Student: The target is an archaeal plasmid stabilization protein: MKTVKVVLSPEAEEAYKELNKKAKNSKAEKAILNSINKKTELIKENIHYGNPIPKKLIPKEYKEKYGITNLFRVKLSHYWRMLYSLVDGETKIEILAFVLDIVDHPDYNKKFGYKKK

The starting nanobody is: EVQLVESGGGLVQPGRSLTLSCAASGFTVSNAMMGWYRQAPGKQRELVALIFRLFTKYADSVKGRFTISRDNAKNSIYLQMNSLRPEDTALYYCAKRELIVPPEPEEPLVYWGQGTQVTVSS

This is the structural model for those sequences.
Amino acid sequence: MKTVKVVLSPEAEEAYKELNKKAKNSKAEKAILNSINKKTELIKENIHYGNPIPKKLIPKEYKEKYGITNLFRVKLSHYWRMLYSLVDGETKIEILAFVLDIVDHPDYNKKFGYKKK
Amino acid sequence: EVQLVESGGGLVQPGRSLTLSCAASGFTVSNAMMGWYRQAPGKQRELVALIFRLFTKYADSVKGRFTISRDNAKNSIYLQMNSLRPEDTALYYCAKRELIVPPEPEEPLVYWGQGTQVTVSS
């Protein structure tokens, strides 16, 4: 039986910290932050909670920058997205959901090569 | 006790190469988030390269010139620095980062080595 952890990349960490700061004075950012925390618990319960991104559609940036071979997408409040990859943890009984990015909808479209409509 | 010992710094001419080494003790590097940071005189410490399992990341200023690597048998990480420039002059630190796990918004802990000086000048 494996233990599941959700962990943040430096980029995702920065976004999470920024949301924590803004949530003090913003209902929208508080809702996004609460959504991250709720979805993090769901991923811990089921590592396949997110929607899988087909390997051929994984943005080249992520493959080159992070060296990942799988990617999952989670919808958050206010059209934000959380992107994670499943990797083995520090022990043989640990699996990490490694969160590469936490982004708003425009940034998500940019990373996946969607044109602004 | 986490300990990180850097070596391999020195004085080199522009365009030359150096390899930095960081020997770790008190933990295993194989599944740790490890990195190289640097601090130039009068500037803030900045990330140079990061490695965690299959994940690597580089500062834009060093992409294509620097390569981070890991040797699990020696419990060490390395920074291969090619095509060195005067602006690469800095004190280079090995670091182990604690991973942030939501909903724990605490500042991540970073364990630092003592640093190794790299000076690039004519």

Tutor: Every structure and binding outcome here is a computed prediction, not a measurement.

Student: Numbering sequentially along each chain, is the Arg53Gly mutant a stronger binder than the starting template?

Tutor: No, it is predicted to be weaker. Arg53, in CDR2, rests against the target's Val87. Glycine removes that side chain, and the mutant has no reliable bound pose.

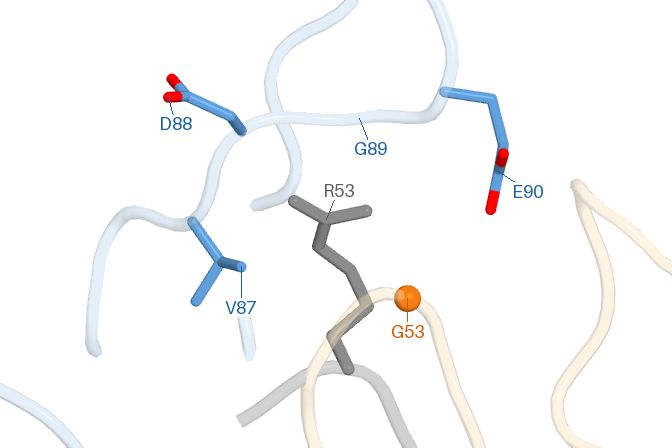
Arg53Gly near target Val87 and Asp88, with the old side chain gray, the new residue orange and target residues blue. These views use one predicted model apiece and draw its polar contacts as dashes; a bond that most other predictions lack is treated as absent in the text.

Student: What is the binding consequence of Pro105Gly, in CDR3?

Tutor: Reduced predicted binding. Pro105 makes no consistent target contact, yet the mutant cannot be placed with confidence. Contacts don't explain this; perhaps proline's rigidity helps shape the loop.

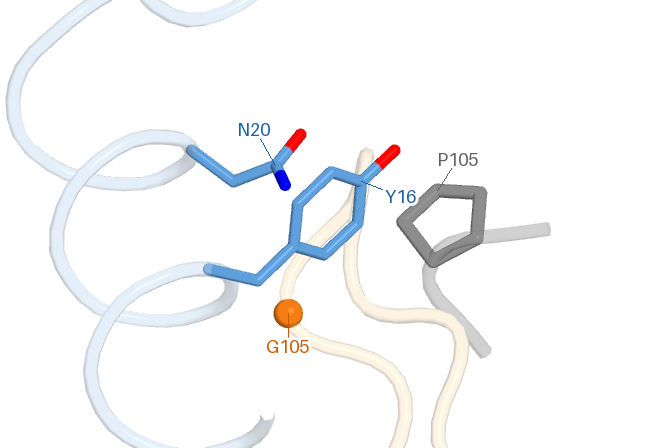
Pro105Gly laid onto the template's pose, near target Tyr16 and Asn20.

Student: Would Arg97Gly strengthen the binder's grip?

Tutor: No, it weakens the modelled grip. Arg97 in CDR3 forms a salt bridge with the target's Glu13. Glycine cannot pair with that charge, which may be why the pose becomes uncertain.

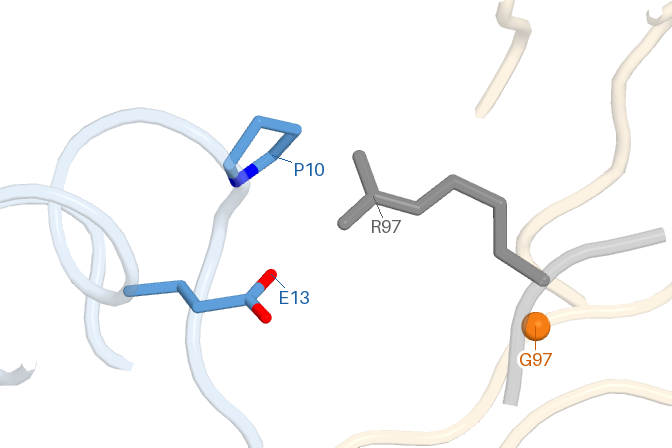
Arg97Gly near target Pro10 and Glu13.

Student: Is the effect of Leu99Pro on affinity positive, negative or null?

Tutor: Positive, by prediction, so this becomes the template. Leu99 in CDR3 only grazes Val7, on a target strand, whereas proline settles against it. The neighbouring binder residue, Ile100, gains a backbone hydrogen bond to target Glu13 and packing against target Tyr16. The ring plausibly holds the loop in a shape that fits.

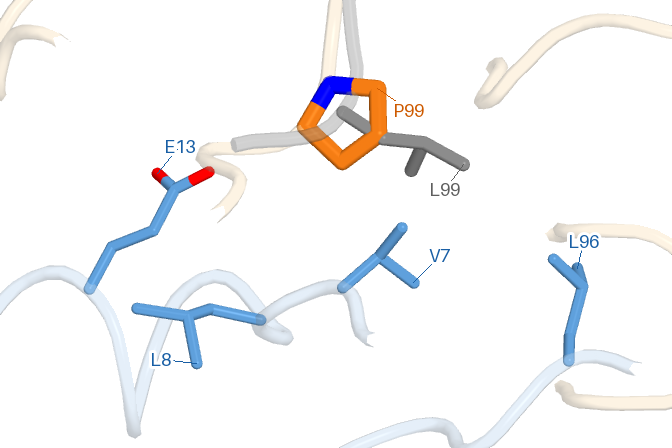
Leu99Pro near target Val7, Leu8 and Glu13.

Student: Does the Phe55Met mutant bind more strongly than this template?

Tutor: No, it is computed to be equivalent, and the template stays. Phe55 in CDR2 just brushes target Tyr66 here. Flexible methionine lies against target Pro10, Lys65 and Tyr66, with a backbone-to-backbone hydrogen bond to Lys65, but the added contacts bring no clear benefit.

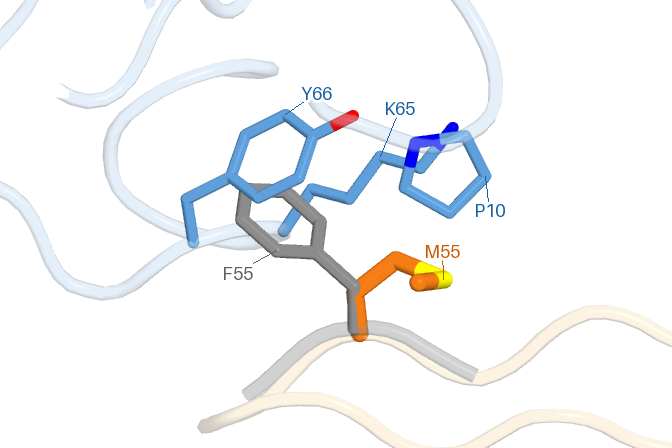
Phe55Met near target Pro10, Lys65 and Tyr66, with the template laid onto the new pose.

Student: How would you summarise the consequence of Asn31Arg?

Tutor: Essentially unaltered predicted binding. Asn31 in CDR1 touches Glu90 in a target loop. Arginine keeps that contact, leans on target Gly89 and hydrogen-bonds to its backbone, but forms no salt bridge with the glutamate. Asparagine stays.

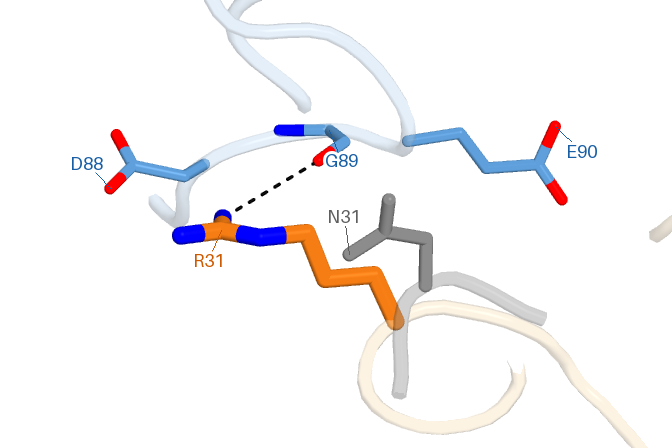
Asn31Arg near target Gly89 and Glu90, with the template laid onto the new pose.

Student: Would Pro103Gly tighten the hold on the target?

Tutor: Yes, it strengthens modelled binding and is carried forward. Pro103 in CDR3 sits against target Asn37. Glycine instead makes backbone hydrogen bonds to target Tyr16 and Asn37, while the binder's Pro102 gains contact with target Val6. Removing the ring frees a backbone NH and permits new angles, which probably allows this fit.

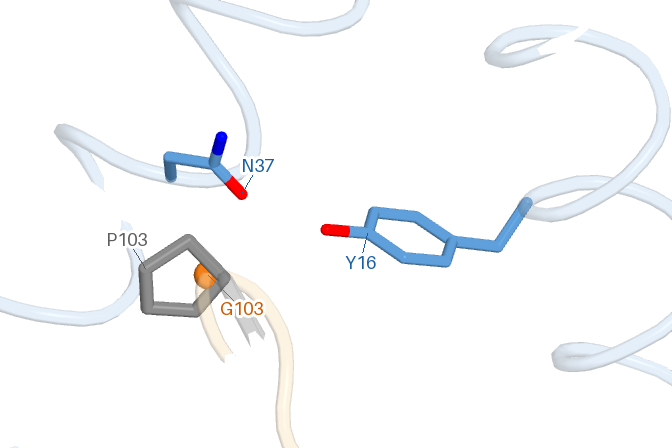
Pro103Gly near target Tyr16 and Asn37.

Student: Is Pro102Ile positive, negative or null for affinity?

Tutor: Null in the predictions, so proline stays. Pro102 nestles among target Val6, Leu8, Tyr16 and Thr40. Isoleucine contacts target Leu8, Ile36 and Thr40 and bonds backbone to backbone with Val6. However, the binder's Ile100 and Gly103 lose their links to target Tyr16, and its Asn31 loses a hydrogen bond to target Gly89. Gains and losses seem to cancel.

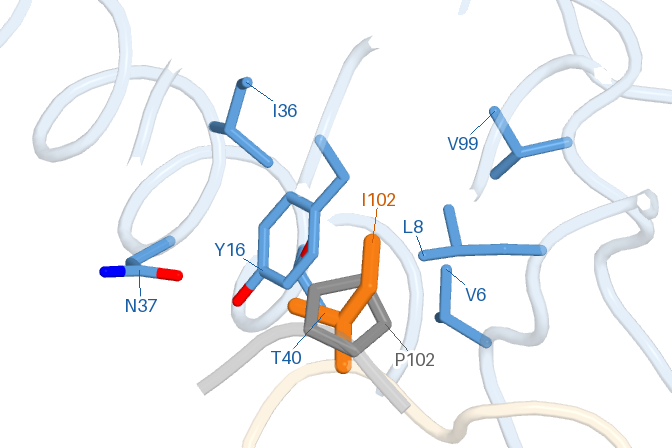
Pro102Ile near target Val6, Leu8, Tyr16, Ile36 and Thr40.

Student: Is Pro99Thr a stronger binder than the template?

Tutor: No, it is predicted to be far weaker. Both residues lie against target Val7, so contacts don't explain the drop. Since leucine also trails proline, the ring's backbone constraint is likely what matters.

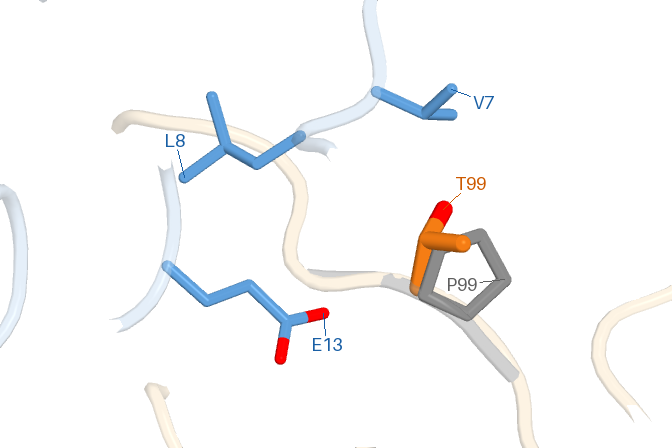
Pro99Thr near target Val7, Leu8 and Glu13.

Student: What does Glu106Gln do to binding?

Tutor: Computed binding is about unaltered, and the edit is dropped. Glu106 in CDR3 scarcely reaches Asn20 on a target helix. Neutral glutamine hydrogen-bonds to it and packs against both it and target Tyr16, without an evident payoff.

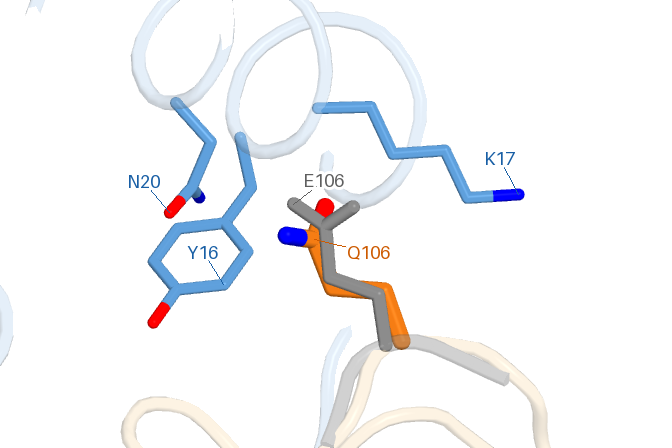
Glu106Gln near target Tyr16, Lys17 and Asn20.

Student: Would Phe55Tyr strengthen the grip?

Tutor: No, predicted binding stays roughly where it was. In this template, Phe55 contacts target Pro10, Glu11 and Tyr66 and shares a backbone hydrogen bond with Lys65. Tyrosine preserves all that and adds packing against Lys65, but its hydroxyl gains no hydrogen bond to the target. Phenylalanine stays.

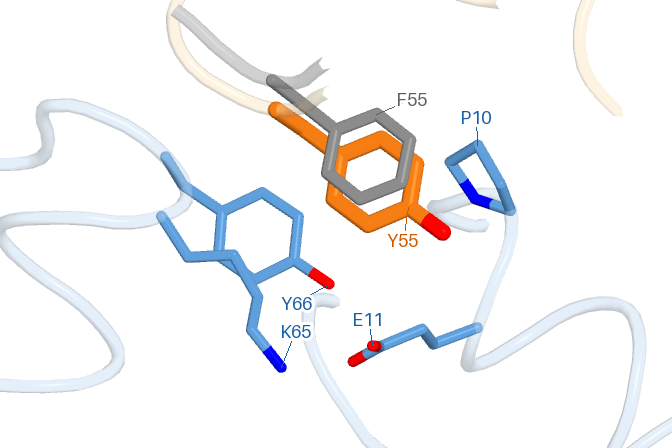
Phe55Tyr near target Pro10, Glu11, Lys65 and Tyr66.

Student: Is the effect of Arg53Leu positive, negative or null?

Tutor: Null for modelled affinity, so arginine remains. Leucine trades contact with target Val87 for the target's aromatic Tyr66 and Phe98, and the binder's Asn31 gains a hydrogen bond to the backbone of target Asp88. Considering glycine's earlier result, this position seems to need some bulk more than a charge.

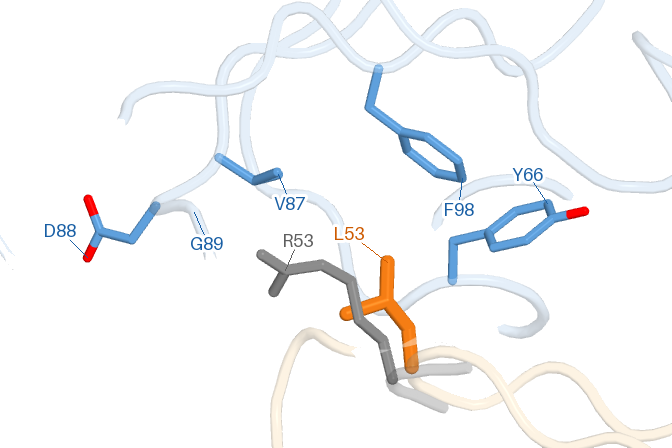
Arg53Leu near target Tyr66, Val87, Asp88 and Phe98.

Student: Does Pro102Arg bind more strongly than the template?

Tutor: No, it is expected to be much weaker. Arginine abandons proline's largely hydrophobic contacts and touches target Asn37 instead. The binder's Ile100 loses its backbone bond and packing with target Leu8, and its Phe55 parts from target Glu11. New links, binder Thr28 to target Glu90 and binder Val101 to target Thr40, don't compensate. A long, charged side chain probably cannot fit where proline sits.

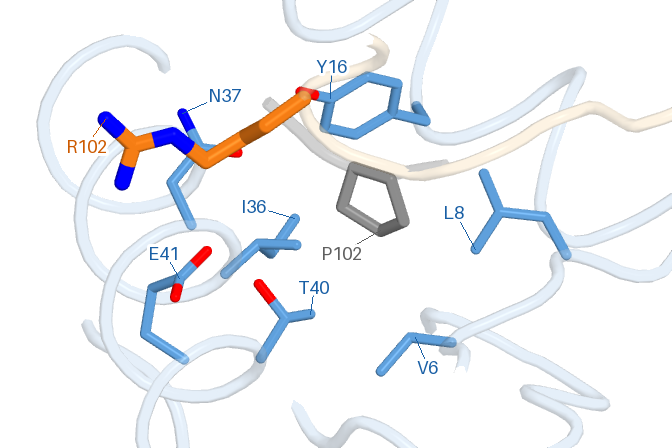
Pro102Arg near target Val6, Leu8, Tyr16, Asn37 and Thr40.

Student: What is the binding consequence of Glu106Leu?

Tutor: Enhanced predicted binding, making this the template. Where glutamate hardly meets target Asn20, leucine rests against both Asn20 and Tyr16. Glutamine reaches the same pair without benefit, suggesting that nonpolar surface beside the tyrosine ring is what helps.

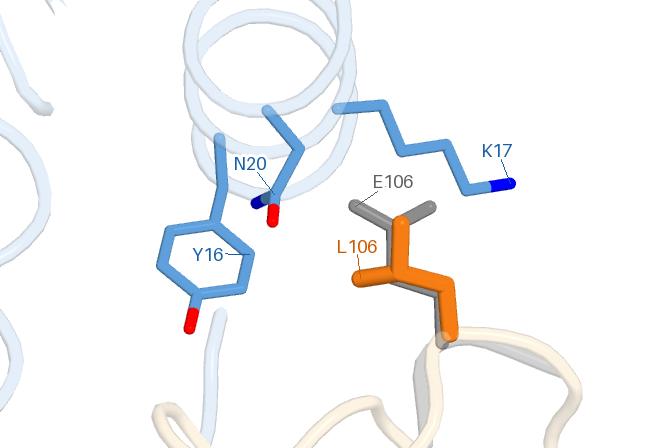
Glu106Leu near target Tyr16, Lys17 and Asn20.

Student: Would Pro102Leu give a firmer grip?

Tutor: No, it loosens the computed grip. Leucine retains most of proline's packing, apart from target Ile36, and adds a backbone bond with target Val6, while binder Val101 picks up target Lys5 and Val7. But binder Ile100 loses target Tyr16, and binder Gly103 loses its hydrogen bonds to both Tyr16 and Asn37. Isoleucine spares the Asn37 bond, which may be why it is better tolerated.

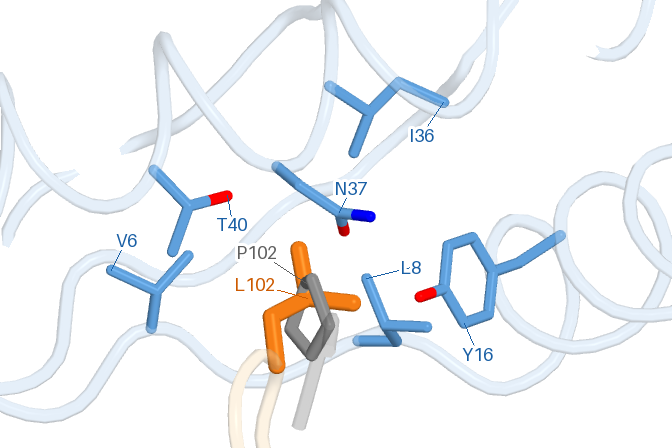
Pro102Leu near target Val6, Tyr16, Ile36 and Asn37.

Student: Is Ile100Ser positive, negative or null for affinity?

Tutor: Negative, as modelled. Ile100 spans target Leu8, Glu13, Tyr16 and Lys17. Serine keeps the backbone bond with Leu8 and hydrogen-bonds to Glu13, but reaches neither Tyr16 nor Lys17. The binder's Leu50 and Leu54 also lose target Pro10 and Tyr66, respectively, though its Leu106 gains Lys17. Hydrophobic bulk appears to matter here.

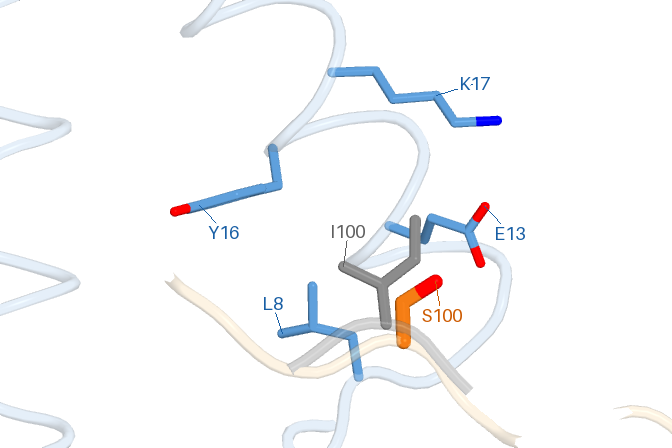
Ile100Ser near target Leu8, Glu13, Tyr16 and Lys17.

Student: Which design is best overall?

Tutor: The one combining Leu99Pro, Pro103Gly and Glu106Leu. It is predicted to bind far better than the start, with moderate confidence in its interface: EVQLVESGGGLVQPGRSLTLSCAASGFTVSNAMMGWYRQAPGKQRELVALIFRLFTKYADSVKGRFTISRDNAKNSIYLQMNSLRPEDTALYYCAKREPIVPGEPLEPLVYWGQGTQVTVSS

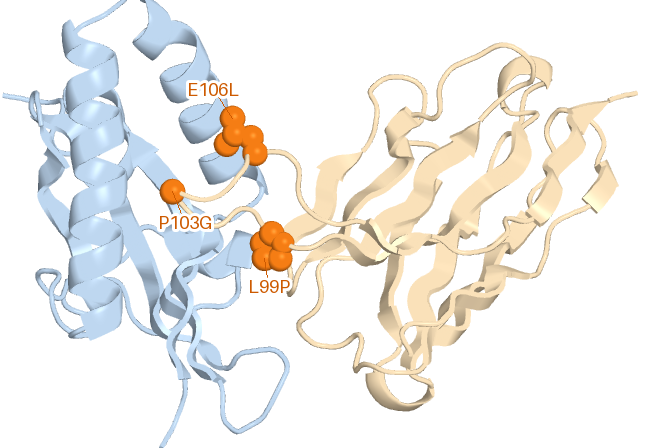
The final complex, with the target pale blue, the binder pale orange and the side chains changed by Leu99Pro, Pro103Gly and Glu106Leu as orange spheres.

Student: So what does this target want from a binder?

Tutor: The predictions favor a CDR3 fitted against the target's Val6 to Leu8 strand and the helical surface around its Tyr16. On the binder, that means rigid Pro99, hydrophobic Ile100 and Leu106, proline or isoleucine at 102, Gly103 for backbone hydrogen bonds, and a positive Arg97 facing target Glu13.

CDR2 adds packing, with Phe52 against target Phe98 and Phe55 against target Pro10 and Tyr66. It accepts methionine or tyrosine at 55, and arginine or leucine at 53. The binder's Lys57 and Lys96 form salt bridges with target Glu14 and Glu90, though no mutant tests them.

The predictions disfavor glycine at 53, 97 or 105, serine at 100, leucine at 99 or 102, and especially threonine at 99 or arginine at 102.